Swapping residues in a nanobody against a DUF2934 protein

The binder covers a mostly helical surface where leucines, an isoleucine and a tryptophan lie among polar and charged side chains. This surface belongs to a DUF2934 domain-containing protein from a Spirochaetales bacterium. All structures and outcomes here come from computation, and none has been measured in an experiment.

Target sequence: MAKKSVGSPKKTGTASSNPTRPTLEQLQEEIRAKAHEMYLRRISSGEPGDDLSDWLRAEAEIKQKYNL

Starting nanobody: QVQLQESGGGLVQAGGSLRLSCAASGGTSSINNMAWFRQAPGKAREFAAGISTGDGSTDYEDSVKGRFTISRDNAKNTMYLQMNSLKPEDTAVYYCAASQTLFLVLIRDSRAADYWGKGTQVTVSS

In silico complex, binder last:
Amino acid sequence: MAKKSVGSPKKTGTASSNPTRPTLEQLQEEIRAKAHEMYLRRISSGEPGDDLSDWLRAEAEIKQKYNL
Amino acid sequence: QVQLQESGGGLVQAGGSLRLSCAASGGTSSINNMAWFRQAPGKAREFAAGISTGDGSTDYEDSVKGRFTISRDNAKNTMYLQMNSLKPEDTAVYYCAASQTLFLVLIRDSRAADYWGKGTQVTVSS
Repeated sequence: MAKKSVGSPKKTGTASSNPTRPTLEQLQEEIRAKAHEMYLRRISSGEPGDDLSDWLRAEAEIKQKYNL
Repeated sequence: QVQLQESGGGLVQAGGSLRLSCAASGGTSSINNMAWFRQAPGKAREFAAGISTGDGSTDYEDSVKGRFTISRDNAKNTMYLQMNSLKPEDTAVYYCAASQTLFLVLIRDSRAADYWGKGTQVTVSS
């Protein structure tokens, strides 16, 4: 496990070089990907829900990620 | 807290016109889409028209296309529904809805609306 921690500080510093606020288009793309992921997980697990619930949960998660 | 206030409802003869307004106030910066829904007596609340607060894109339920026009005045935070060629079937309580969703198409489903007005009655006589 030696020196993976070097990546951690760089990941923290590297994160500061990224845009602090994504564009609307970037948010929509990320939400779309997350909604697909939630759909696949729901289908494989047999959890109840529908396409709208997958989308709304994905949107809430991505907004939380960016403090929106 | 977002608050929505409808106005402009009333009684009108078939073939007539009305213009509804929905004034939004409070923390409106989080609102990305707005819509009009309507509920006729004995029926479920249904989507009529939606508009993006960003680029102004619009979406209409088929039964109102060509007769209704949704628009928005960004400076006033006010949405409008111009209703022309009104039919008795348009009789309903009209509700303003607002949503934090980033996707206009989702507001067709009332579950995507985060805020609702109290409604304004539109009655179209034959």

Numbering runs sequentially along each chain. Every swap is in the nanobody, which initially meets the target through its CDR3 loop. Each variant is compared with the parent, the best design so far.

1. Could L102D with D109E weaken the interaction with the target? Yes, it is predicted to, and the parent stays. In CDR3, L102 rests against target L24, L27, E59 and K63, and D109 against target L52. The variant cannot be placed reliably, perhaps because aspartate brings a negative charge among leucines and beside a glutamate.

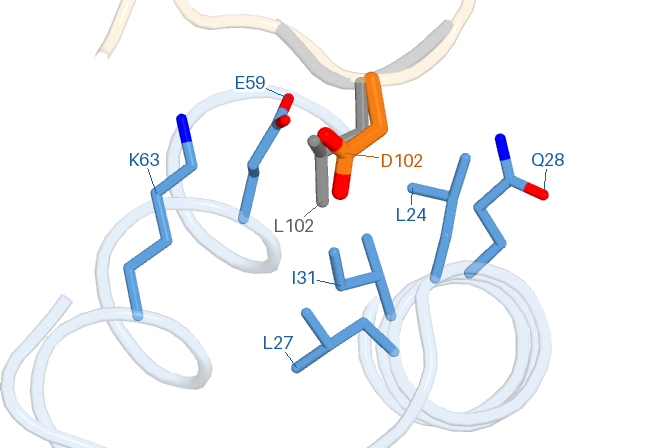
L102D is shown with the old side chain gray, the new one orange, and target residues including L24, L27 and E59 blue. These views use one predicted model apiece and draw its polar contacts as dashes; the text counts only contacts that most of the models share.

2. Would you expect L102V with L106V to loosen the binder's hold? Yes, the modelled hold loosens, so neither swap is kept. The parent's leucines reach target L24 and L27 from position 102 and W55 from 106. No dependable pose emerges with valines, which are still hydrophobic but may be too short.

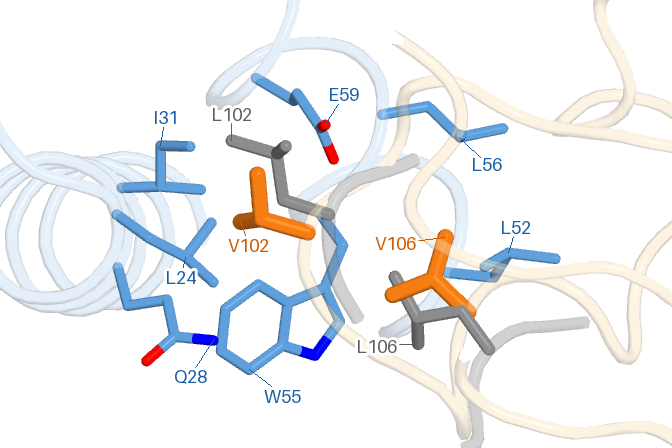
L102V and L106V appear with target L24, I31, L52 and W55.

3. T101S with L102Y: good idea or bad idea for binding? Good idea: predicted affinity rises, and this becomes the parent. Serine preserves the hydrogen bond to target E59. Tyrosine keeps the backbone hydrogen bonds to target Q28 and E59, while its packing gains I31 in place of E59. The larger ring may fill this hydrophobic patch better, though serine could share the credit.

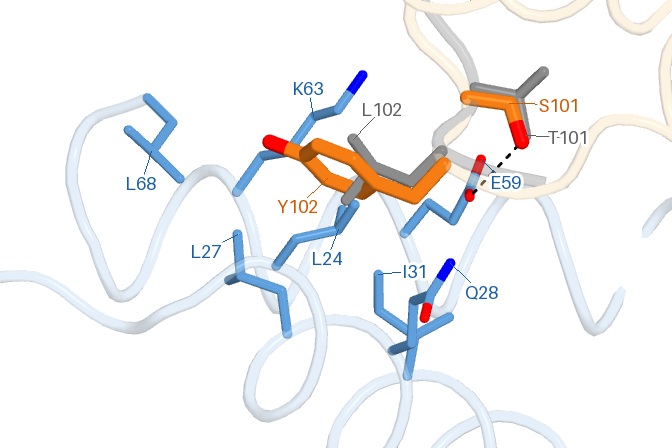
L102Y and T101S appear with target L24, L27, I31 and E59.

4. Does Y102S with D109P improve, impair or maintain binding? It is expected to impair binding severely, and is dropped. The ring lying against target L24, L27, I31 and K63 is gone, and proline may constrain the loop beside target L52. Either could explain why the variant finds no convincing placement.

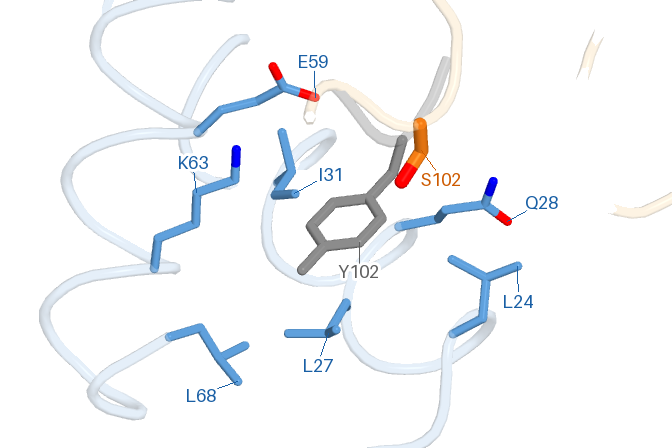
Y102S is shown with target L24, L27, I31 and K63.

5. Could Q100T with V105A weaken the interaction? Unlikely; the prediction is a stronger one, and both swaps carry forward. T100 keeps the backbone hydrogen bond to target K63 and adds another, plausibly through its hydroxyl, although binder F103 loses contact with target E59. Position 105 has no lasting target contact before or after, but an indirect contribution remains possible.

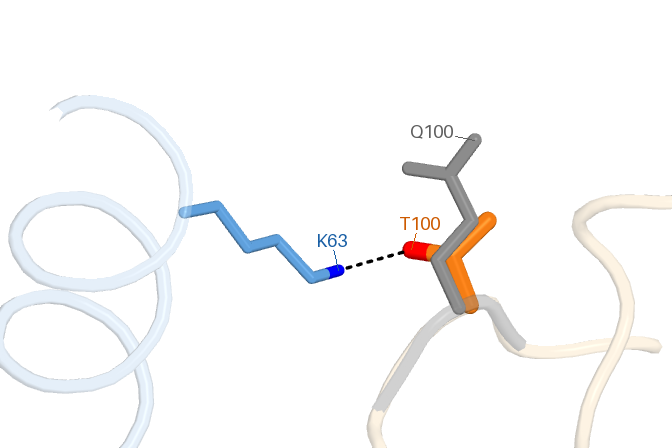
Q100T is shown beside target K63.

6. Would you expect T100G, S101D, Y102L and D114N to loosen the hold? Yes, the predicted hold loosens greatly, and the parent stands. Its T100 and S101 hydrogen-bond to target K63 and E59, Y102 covers the hydrophobic patch, and D114 makes no steady contact. The variant has no trustworthy pose. Losing the small hydroxyl side chains may hurt, but the four effects cannot be separated.

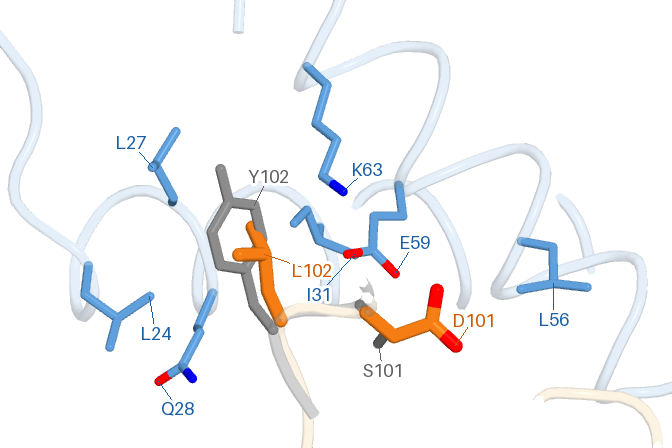
Y102L and S101D appear with target L24, L27, E59 and K63.

7. S30G with L106I: good idea or bad idea? Bad idea; computed binding drops, and the pair is set aside. Position 30, in CDR1, has no steady target contact either way. I106 keeps leucine's contacts with target L52 and W55 and even adds L56, so the contacts do not explain the decline.

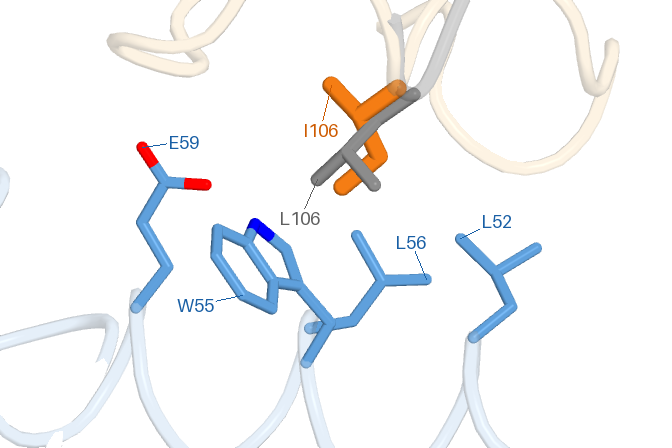
L106I is shown with target L52, W55 and L56.

8. Does S101T with Y102L improve, impair or maintain binding? It is predicted to impair it, so serine and tyrosine stay. Both positions retain their hydrogen bonds, but leucine misses target I31, and binder F103 loses target R32. This reversal supports the earlier gain from the pair, again without isolating either swap.

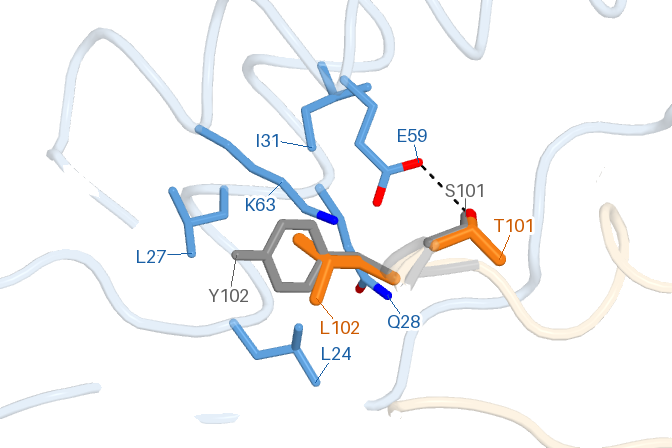
Y102L and S101T appear with target L27, I31 and E59.

9. Could S101R, F103G, L106I and D109E weaken the interaction? Yes, the model weakens it sharply, and none is kept. Glycine removes the side chain that meets target Q28, I31, R32 and W55, while bulky arginine replaces the serine bonded to target E59. The other swaps alter residues touching target L52. With no reliable pose, lost packing and crowding are only plausible causes.

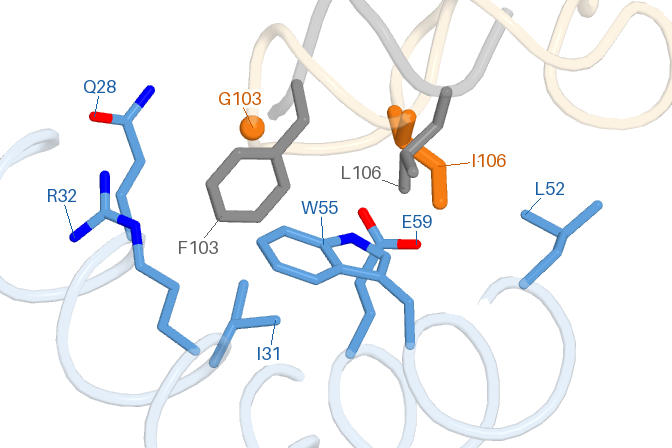
F103G and L106I appear with target I31, R32, L52 and W55.

10. Would you expect F103Y with L106D to loosen the hold? Yes, it is computed to be far looser, and the parent remains. F103 and L106 both lean on target W55, and the variant cannot be positioned with confidence. A hydroxyl and a charge may be costly here, since burying them strips away their water.

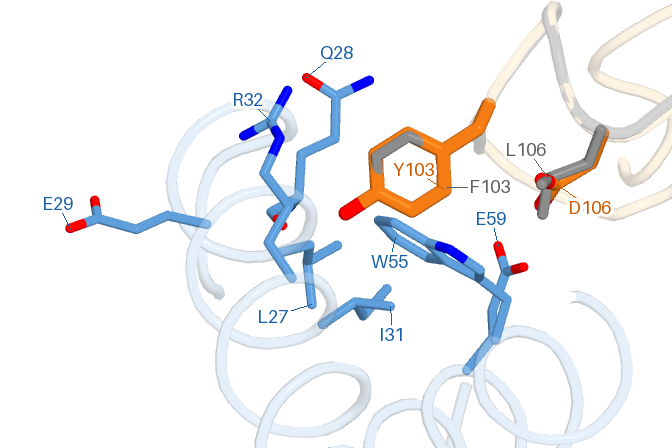
F103Y and L106D appear with target Q28, I31 and W55.

11. F103Y with R111I: good idea or bad idea? Bad idea; predicted binding falls steeply, and the variant is discarded without a credible pose. Isoleucine cannot reproduce the salt bridge from binder R111 to target D50. Tyrosine may also be too polar beside target I31 and W55, though it is not tested alone.

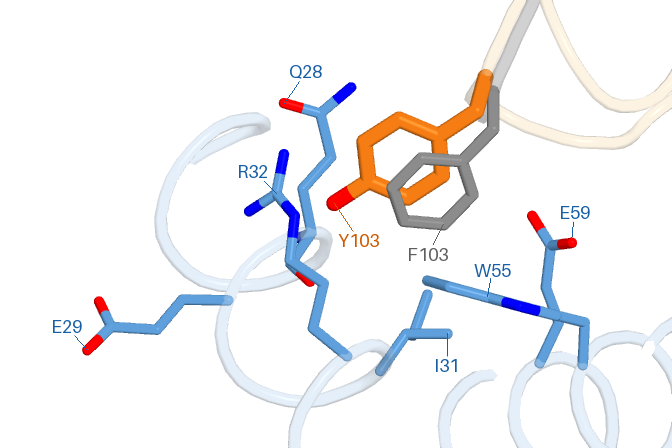
F103Y is shown with target Q28, I31, R32 and W55.

12. Does S101D with R111Y improve, impair or maintain binding? The model has it badly impaired, leaving the parent in place. No clear pose results, but both swaps remove partners for target acids: serine's hydrogen bond to E59 and arginine's salt bridge to D50. Aspartate is a poor hydrogen-bond donor, and tyrosine offers no positive charge.

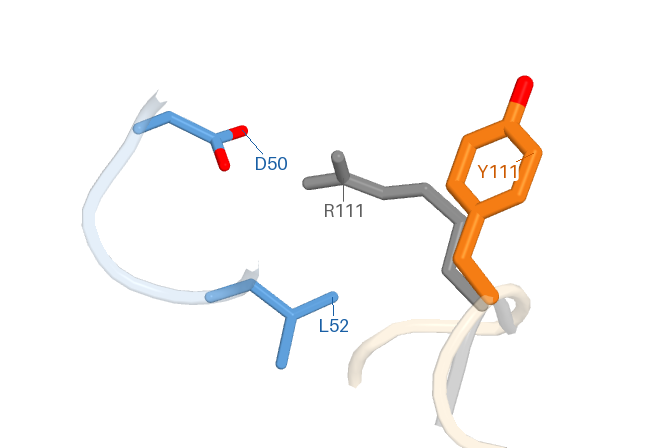
R111Y is shown with target D50 and L52.

13. Could F103I with I107L weaken the interaction? Unlikely; it is predicted to strengthen it, giving a new parent. I103 still meets target Q28, I31 and W55, though not R32, so a ring seems unnecessary. Position 107 forms no steady contact in either design. Binder Y102 trades packing against target E59 for L68, and T100 keeps only its backbone bond to target K63. The loop may sit better overall, but neither swap can be credited alone.

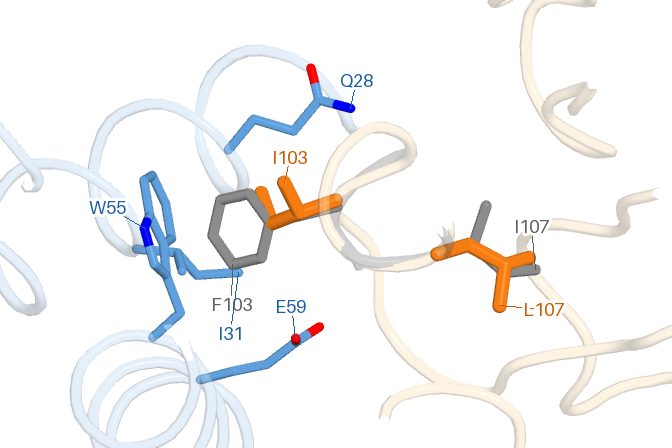
F103I and I107L appear with target Q28, I31 and W55.

14. Would you expect S30G, T53I, S57K and D114N to loosen the hold? No, the modelled hold tightens, and all four carry forward. They lie in CDR1 (30), CDR2 (53 and 57) and CDR3 (114). None touches the target consistently before or after, so the contacts leave this gain unexplained.

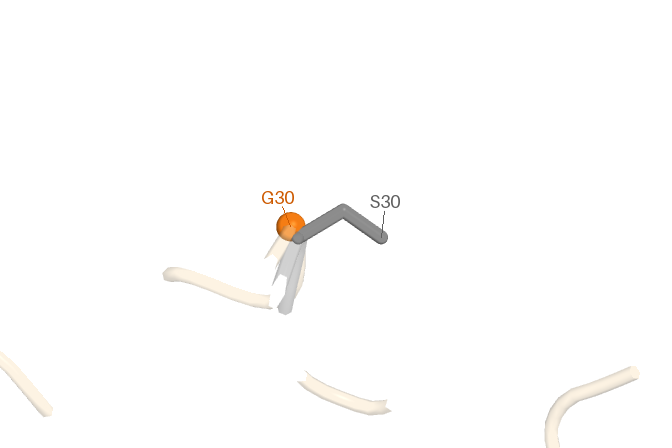
S30G is shown with no target residue near enough to draw.

15. G54N with A112V: good idea or bad idea? Bad idea; predicted binding drops a long way, and the parent is retained. Position 54, in CDR2, only grazes target L24 either way, while V112 rests more fully against target L52 than alanine does. However, binder D55, Y102 and I103 lose target L24, L68 and I31 respectively. Extra bulk at the margins may displace more useful contacts.

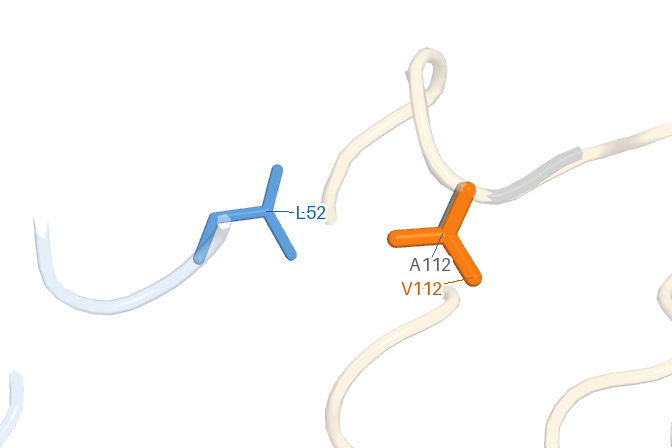
A112V is shown beside target L52.

16. Do T100Q, Y102L, L104F and D109S improve, impair or maintain binding? They are expected to impair it, and are not adopted. Q100 keeps the backbone bond to target K63, position 104 still lacks steady contact, and S109 engages target L52 more fully. But the pose shifts: binder L102, D55 and L106 lack the parent's contacts with target L68, L24 and L52 respectively, which may outweigh that gain.

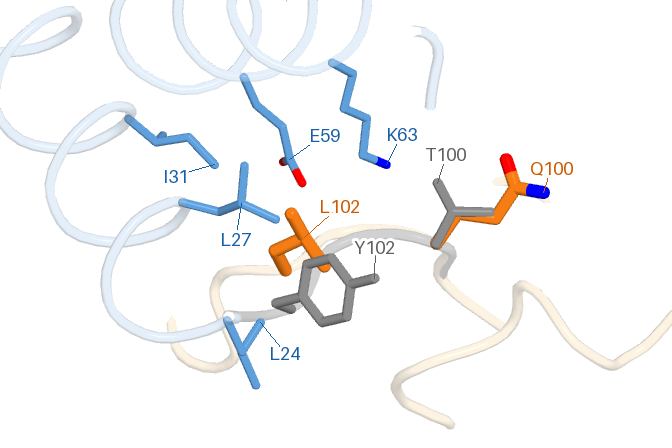
Y102L and T100Q appear with target L24, L27, I31 and K63.

The best design is variant 14. It is predicted to bind far better than the start, with moderate confidence in its modelled interface. It carries S30G, T53I, S57K, Q100T, T101S, L102Y, F103I, V105A, I107L and D114N.

Final sequence: QVQLQESGGGLVQAGGSLRLSCAASGGTSGINNMAWFRQAPGKAREFAAGISIGDGKTDYEDSVKGRFTISRDNAKNTMYLQMNSLKPEDTAVYYCAASTSYILALLRDSRAANYWGKGTQVTVSS

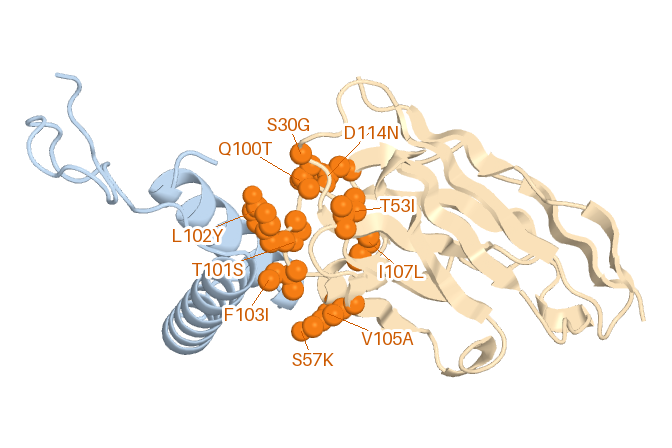
The final complex shows the target in pale blue, the binder in pale orange, and side chains changed from the start as orange spheres.

What does this target want from a binder? The predictions favor a CDR3 that combines hydrophobic packing with polar anchors. Tyrosine at 102 spans target L24, L27, I31, K63 and L68, while its backbone bonds to Q28 and E59. Isoleucine at 103 and leucine at 106 cover target W55 and its neighbors. Threonine at 100 holds target K63 through the backbone, serine at 101 bonds to target E59, and arginine at 111 pairs with target D50. From CDR2, D55 rests against target L24.

The predictions disfavor small or acidic residues at 102 and 106, glycine or tyrosine at 103, either charge at 101, loss of arginine at 111, and added bulk at 54 and 112 together. Because every variant combines swaps, these preferences are inferences from patterns across variants.